The target is a DUF3237 family protein from Eubacteriales.

Target sequence: MEQEVLVIQVTITGETRVRGGTGEAGMVAFTGVVDCPNFHGVILPGGVDTQRMTQGHLTLSARYMLEGTDRDGRPCRIFIENNGETDDPAAPMVTAPVLYTDSPALRWLETAALRGVLEPRPDGGVNIRIFAR

Starting minibinder: EDEFEELIRVFIRILRRAYRRSARRGGRYLSSFRFYLLVQFFVRFLRRNGFSEEEVREAVRRLREVYEELEEEEEEEEEEEEQ

Here is the predicted structure of the unmutated complex.
Amino acid sequence: MEQEVLVIQVTITGETRVRGGTGEAGMVAFTGVVDCPNFHGVILPGGVDTQRMTQGHLTLSARYMLEGTDRDGRPCRIFIENNGETDDPAAPMVTAPVLYTDSPALRWLETAALRGVLEPRPDGGVNIRIFAR
Amino acid sequence: EDEFEELIRVFIRILRRAYRRSARRGGRYLSSFRFYLLVQFFVRFLRRNGFSEEEVREAVRRLREVYEELEEEEEEEEEEEEQ
């Protein structure tokens, strides 16, 4: 039923964190590449994932811009804001991405029901798989 | 059983090493996000090798205990340095 529409290969390039009395918060910088049938490109500078942990509840909220070419070979950008939360480290990290794009071929993703899944890589990076229904 | 216990000892060793490496690189602790990613690796390994969901849950419980111990040790070291 779900179609994989994007796979974003994220490399974490830095992070800053603070542990307070009621939880911890972090800001994670990253870069990355996308090489999938719908889109080929990179993550532009300036993206950030804000992370919070309170009482065993982890919240992720990332925002970033992709730049590259769509399946029709046209240059385009894709804005992504990806939010998720989890209480269970044994369960897959599932997210709810929202995106905007100036690609006519990809415009349908703006209104599609999107679901993201974070997949850790052995090198310490993360793959973000985005599915559409 | 003996297989499960050996794997848990390996996972704990990896977690302790990751924690120490993070602290040495100027971080004061291993973040909750990185801990969750590490647990995801271990859980996927256990499931792929046929361990039960109860064994997975037990592994997660033990790894959380170790993570909490490491956090307490780090807090104690900070307090001692401030004295």

Every structure was computed rather than measured, as was every verdict on whether a mutation strengthened, weakened or maintained binding.

Trial 1 changed the binder's tyrosine 29 to histidine, phenylalanine 41 to leucine and glutamate 82 to alanine. Tyr29, in a loop, lay against the target's Arg17 and Arg19 and hydrogen-bonded to the Val18 backbone. Phe41, in helix 2, covered target residues Pro120, Arg121 and Pro122, while Glu82 had no lasting contact. The design ranked higher than the start and became the reference, the best so far and the base for further mutations. His29 hydrogen-bonded to the target's Arg19 and Glu24, and Leu41 kept the phenylalanine's partners, although binder Arg57 lost its salt bridge to Asp88. Histidine can both donate and accept hydrogen bonds, which may suit this mixed-charge patch, but no mutation was tested separately.

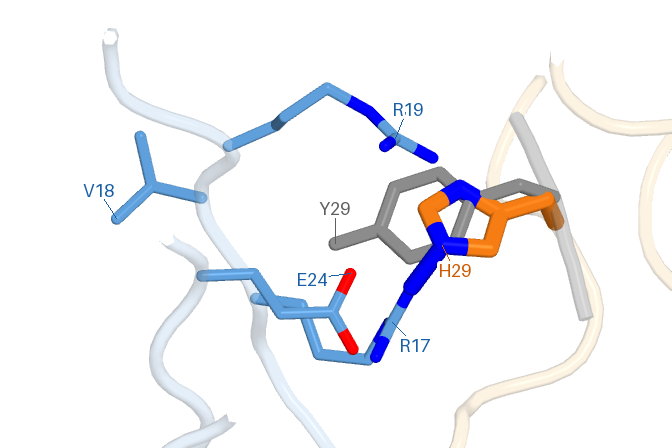
Tyrosine 29 to histidine near the target's Arg17, Val18, Arg19 and Glu24, with the old side chain gray, the new one orange and target residues blue. Each close-up shows one of several predicted models, with close polar atoms joined by dashes; some don't hold up in repeat predictions, and the text doesn't count them.

Trial 2 took leucine 41 to lysine, arginine 64 to phenylalanine and glutamate 75 to methionine. Leu41 spanned the target's Pro120 to Pro122. In helix 3, Arg64 touched target Pro89 and hydrogen-bonded to the Asp87 backbone, while Glu75 grazed Arg19. Predicted affinity fell sharply. Lys41 held only Pro120, Phe64 lost steady contact, and binder Gln40 lost its bond to the Pro89 backbone. A charge probably suited the proline surface poorly, and phenylalanine could not replace arginine's hydrogen bond.

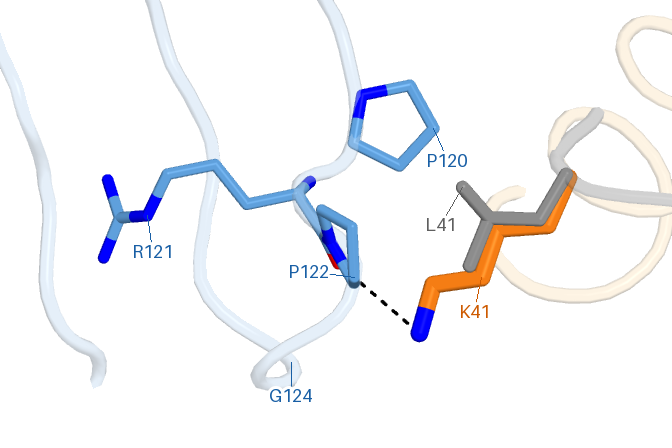
Leucine 41 to lysine beside the target's Pro120, Arg121 and Pro122.

Trial 3 mutated arginine 34 to tyrosine, tyrosine 36 to histidine and arginine 44 to valine, all in helix 2. Arg34 touched the target's Ile12 and formed a salt bridge with Glu15. Tyr36 rested on target Met53, Leu58, Thr86, Pro89 and Met93 and bonded to the Gly56 backbone, while Arg44 bonded to the Pro120 backbone. This combination ranked lower. Tyr34 touched Ile12 and Glu15 without a salt bridge, His36 retained only Leu58, Pro89 and Met93, and Val44 lost touch with the target. Any of these losses could have mattered.

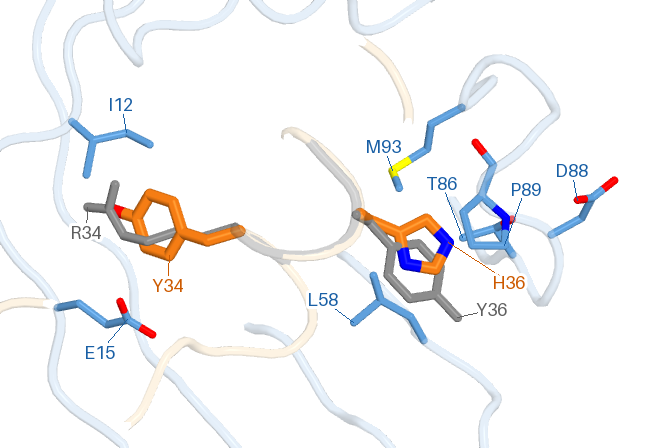
Tyrosine 36 to histidine and arginine 34 to tyrosine, with the target's Ile12, Glu15, Leu58, Pro89 and Met93.

In trial 4, serine 31 went to lysine, valine 60 to tyrosine and glutamate 75 to methionine. Ser31, just before helix 2, sat against the target's Arg17. Val60 brushed target Pro89 and Ala90, and Glu75 brushed Arg19. Predicted affinity dropped. The binder shifted on the target: Tyr60 met Pro89, Lys31 only grazed Glu15, and binder Ser32 and Tyr36 left Met53. Added bulk, or a positive charge near Arg17, may have caused the movement.

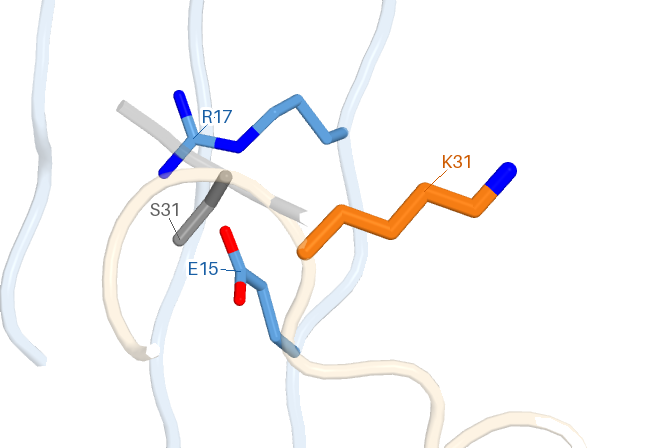
Serine 31 to lysine near the target's Glu15 and Arg17.

Trial 5 made a single mutation, serine 31 to tryptophan, again replacing the residue against the target's Arg17. It ranked below the reference. Trp31 found no stable partner, and despite some new contacts nearby, binder Phe33 left the target's Met93 and Tyr36 left Met53. A large side chain here seemed to disturb the seating of helix 2.

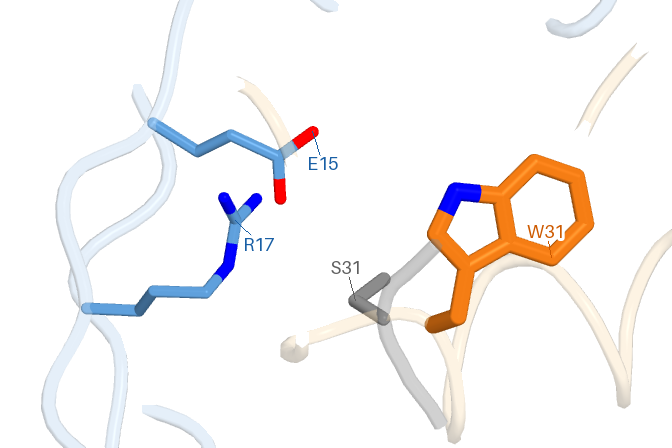
Serine 31 to tryptophan with the target's Glu15 and Arg17.

Trial 6 combined serine 32 to asparagine, leucine 41 to isoleucine and arginine 47 to glutamine. Ser32 bonded to the target's Glu24 and touched Met53, Leu41 covered Pro120 to Pro122, and Arg47 skimmed Ala90. The result was a fall in predicted affinity. Asn32 kept serine's contacts, but Gln47 had none and Ile41 reached only Pro120. Binder Gln40 and Arg44 also lost their bonds to the Pro89 and Pro120 backbones. Isoleucine branches closer to the main chain than leucine does, so its shape was a plausible cause.

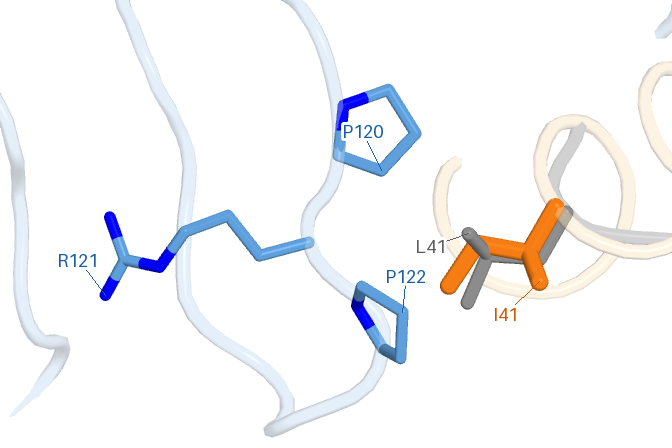
Leucine 41 to isoleucine beside the target's Pro120, Arg121 and Pro122.

Trial 7 changed glycine 27 to glutamine, serine 32 to proline and tyrosine 36 to methionine. Gly27, in the loop, had no steady partner. Ser32 contacted the target's Glu24 and Met53, and Tyr36 filled the patch around Leu58, Pro89 and Met93. Predicted affinity rose, and all three mutations entered the reference. Gln27 hydrogen-bonded to target Arg17, and Pro32 kept Met53 while giving up the Glu24 bond. Met36 lay on target Leu58, Thr86, Asp87, Pro89 and Met93, without tyrosine's Met53 contact or Gly56 bond. Proline may have steadied the start of helix 2, and flexible methionine may have fitted the largely nonpolar patch, but their contributions could not be separated from glutamine's.

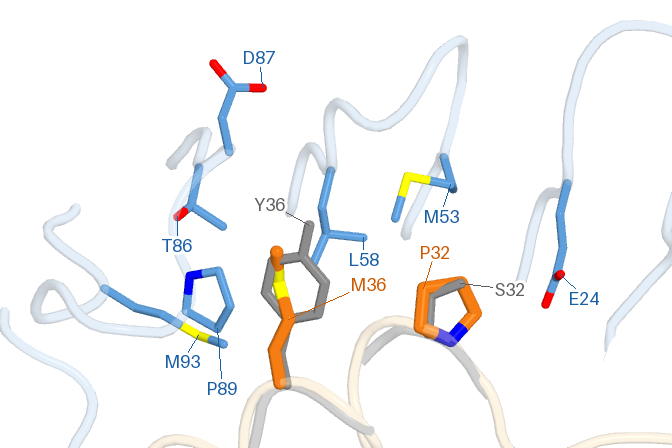
Tyrosine 36 to methionine and serine 32 to proline, with the target's Glu24, Met53, Leu58, Pro89 and Met93.

Trial 8 took serine 22 to glutamate, glutamine 40 to phenylalanine and arginine 64 to tyrosine. Ser22, in helix 1, made no lasting contact. Gln40 bonded to the target's Ala91 backbone and touched Met93 and Pro120, while Arg64 engaged Asp87 and Pro89. The design ranked lower. Glu22 brought a like charge near target Glu15, Phe40 kept only Pro120, and Tyr64 lost its hold. Binder Met36 also left Met93, and Arg44 lost a salt bridge to Glu119. Repulsion and lost backbone bonds were both likely costs.

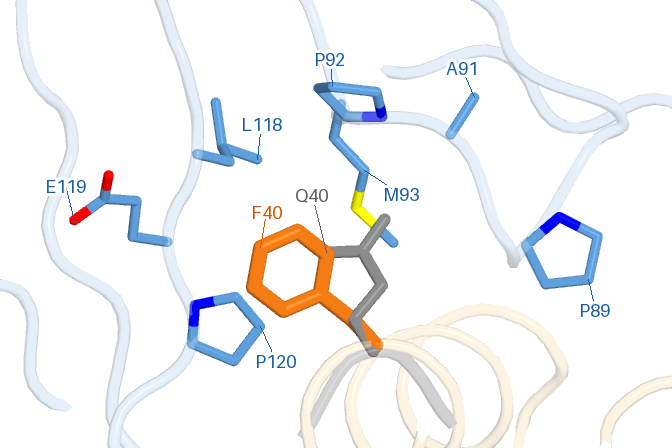
Glutamine 40 to phenylalanine among the target's Pro89, Ala91, Met93 and Pro120.

Trial 9 mutated leucine 70 to tyrosine at a helix 3 position with no steady target contact. The ranking was essentially unchanged, and the reference stayed. Tyr70 also remained off the interface, and a new salt bridge from binder Glu78 to target Arg19 brought no evident benefit.

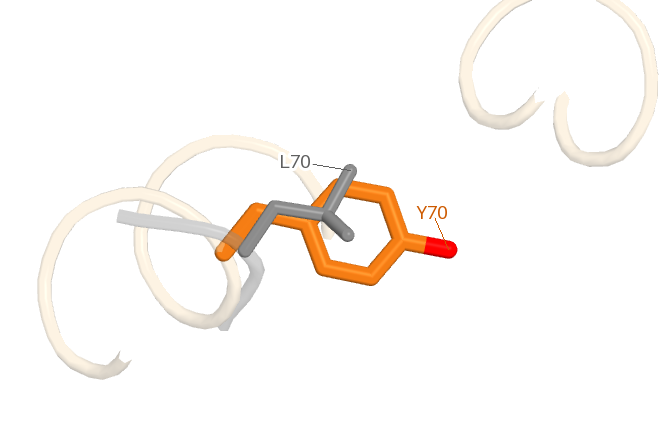
Leucine 70 to tyrosine, with no target residue near enough to be drawn.

In trial 10, leucine 37 went to phenylalanine, leucine 41 to isoleucine and arginine 64 to tyrosine. Leu37 nestled against the target's Met93, Pro120 and Val126, Leu41 covered Pro120 to Pro122, and Arg64 engaged Asp87 and Pro89. Predicted affinity declined. Phe37 lost Met93, Ile41 again reached only Pro120, and Tyr64 touched Pro89 without the Asp87 bond. The salt bridge from binder Arg44 to Glu119 also disappeared. The replacements remained largely nonpolar, suggesting that shape and hydrogen bonding mattered too.

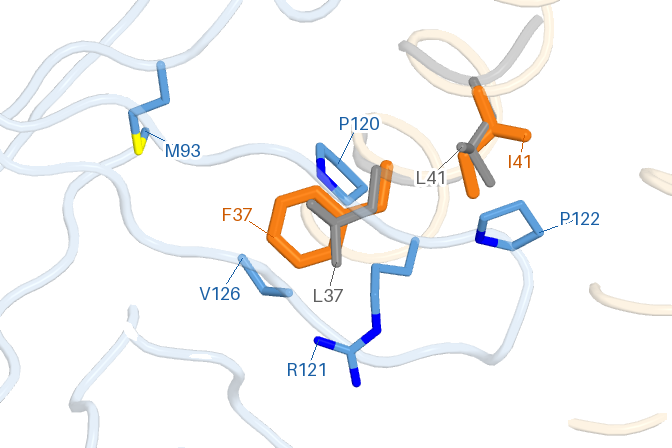
Leucine 41 to isoleucine and leucine 37 to phenylalanine, with the target's Met93, Pro120, Pro122 and Val126.

Trial 11 changed valine 43 to isoleucine, where helix 2 met the target's Ala90. Predicted affinity held about level, and the mutation was not kept. Ile43 touched the same alanine, so its extra carbon apparently added little.

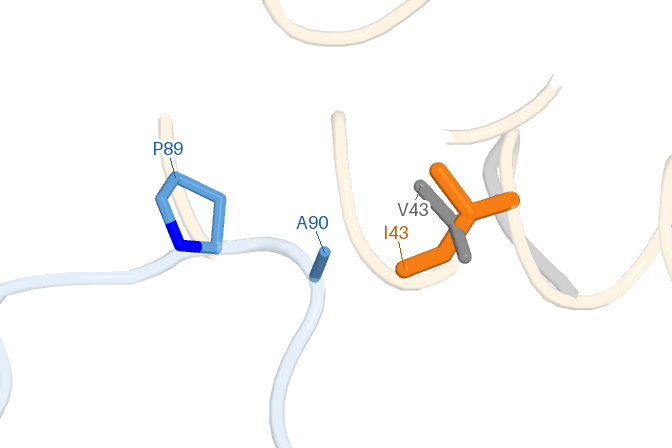
Valine 43 to isoleucine near the target's Pro89 and Ala90.

Trial 12 took glutamate 74 to leucine, replacing a helix 3 residue with no regular partner. It ranked about even with the reference and was set aside. Leu74 only grazed the target's Arg19, probably too lightly to matter.

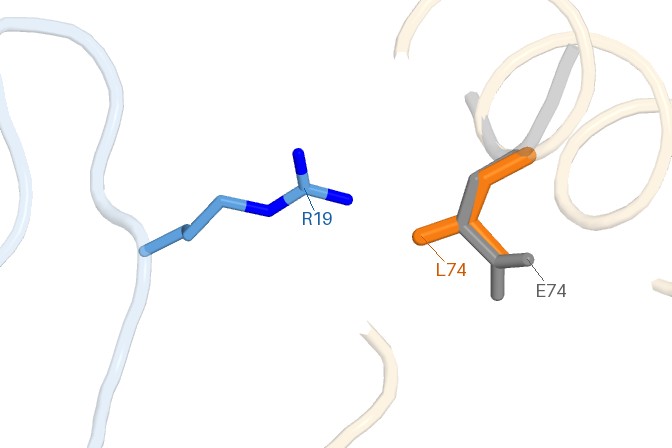
Glutamate 74 to leucine near the target's Arg19.

Trial 13 mutated serine 31 to glycine, removing the side chain beside the target's Arg17. Predicted affinity changed little, so serine stayed. Gly31 brushed target Glu15 and Arg17, while binder Pro32 picked up Arg17 and His29 lost its Glu24 bond. Taken with lysine and tryptophan, this suggested that smallness mattered more here than serine's hydroxyl.

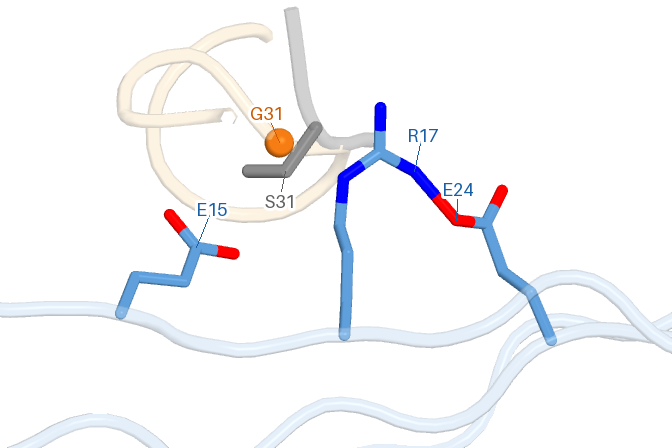
Serine 31 to glycine with the target's Glu15, Arg17 and Glu24.

Trial 14 changed methionine 36 to glutamate in the patch formed by the target's Leu58, Thr86, Asp87, Pro89 and Met93. On its own, this lowered predicted affinity. Glu36 retained only Pro89 and Met93, and binder Arg44 lost its salt bridge to Glu119. A carboxylate was probably costly on a nonpolar surface bordered by the target's Asp87 and Asp88.

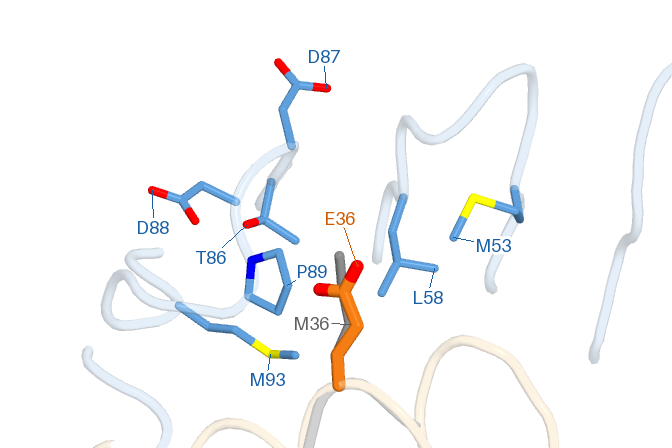
Methionine 36 to glutamate among the target's Leu58, Asp87, Asp88, Pro89 and Met93.

Trial 15 combined arginine 28 to lysine, glutamine 40 to tyrosine and arginine 44 to tryptophan. Arg28 had no steady contact. Gln40 bonded to the target's Ala91 backbone and touched Met93 and Pro120, while Arg44 paired with Glu119 and bonded to the Pro120 backbone. The design ranked far lower. Tyr40 lay on target Pro92 and Pro120, Trp44 had no stable partner, and Lys28 skimmed Arg19. Binder Met36, Leu41 and Arg64 all lost packing as well. Replacing both polar anchors with bulky rings likely loosened the surrounding interface.

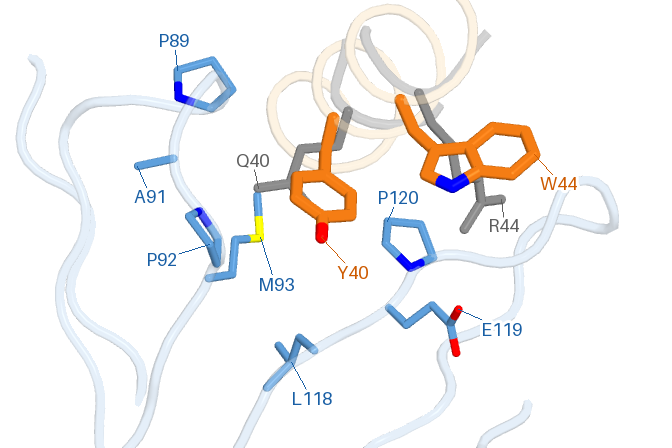
Glutamine 40 to tyrosine and arginine 44 to tryptophan, with the target's Ala91, Pro92, Glu119 and Pro120.

In trial 16, phenylalanine 33 went to methionine, glutamine 40 to glutamate and valine 43 to isoleucine. Phe33 sat among the target's Gln51, Leu58, Leu60, Met93 and Leu118. Gln40 contacted target Ala91, Met93 and Pro120, and Val43 met Ala90. Predicted affinity fell steeply. Met33 lost Met93 and Leu118, and Glu40, unable to donate a side-chain hydrogen bond, kept only Pro120. Binder Met36 again left Met93, and Arg44 lost its Pro120 bond. Since Ile43 alone had been neutral, the other two mutations were the likelier causes.

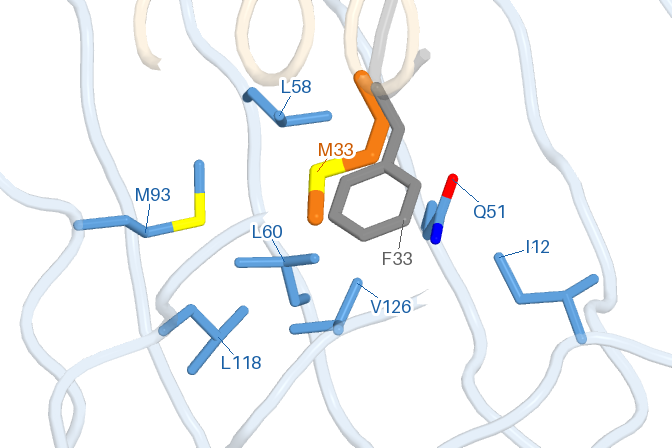
Phenylalanine 33 to methionine among the target's Gln51, Leu58, Leu60, Met93 and Leu118.

Trial 17 mutated valine 39 to leucine, where helix 2 rested on the target's Pro89. It ranked higher and became the reference. Leu39 kept Pro89 and also reached Ala90, so the longer nonpolar side chain probably covered this target loop more fully.

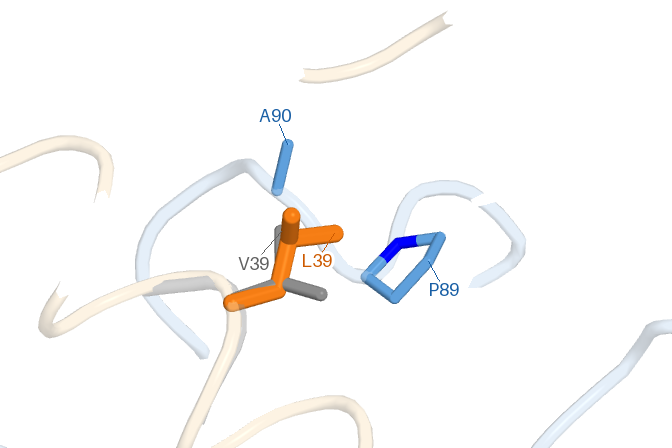
Valine 39 to leucine beside the target's Pro89 and Ala90.

That design was the best overall, ranking far higher than the start with a confidently predicted interface. It carried Gln27, His29, Pro32, Met36, Leu39, Leu41 and Ala82.

Final sequence: EDEFEELIRVFIRILRRAYRRSARRGQRHLSPFRFMLLLQLFVRFLRRNGFSEEEVREAVRRLREVYEELEEEEEEEEEEEAQ

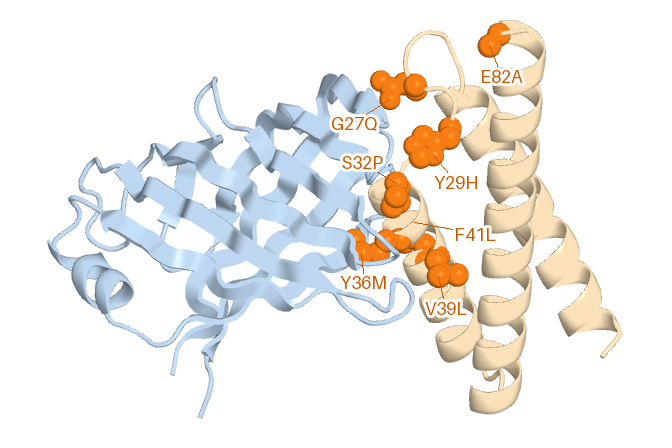
The final complex, with the target pale blue, the binder pale orange and side chains that differ from the start as orange spheres.

For this target, the predictions favor a nonpolar face on binder helix 2. Phe33 sits by the target's Gln51 and Leu60, Met36 on Leu58, Pro89 and Met93, Leu37 on Pro120 and Val126, Leu39 on Pro89 and Ala90, and Leu41 along Pro120 to Pro122. They also favor polar binder side chains around that face: Gln40 and Arg44 to bond with the target's backbone, Arg34 to pair with Glu15, and Arg64 beside the Asp87 to Pro89 loop. Before the helix, the preferred arrangement has Gln27 and His29 bonding near the target's Glu15 and Glu24, a small residue at 31 and proline at 32.

The clearest things to avoid, from single mutations, are bulk at binder position 31 and negative charge at 36. With less certainty, because they came in combinations, the predictions disfavor lysine or isoleucine at 41, aromatic rings at 40, 44 and 64, and the loss of either Phe33's ring or Gln40's amide.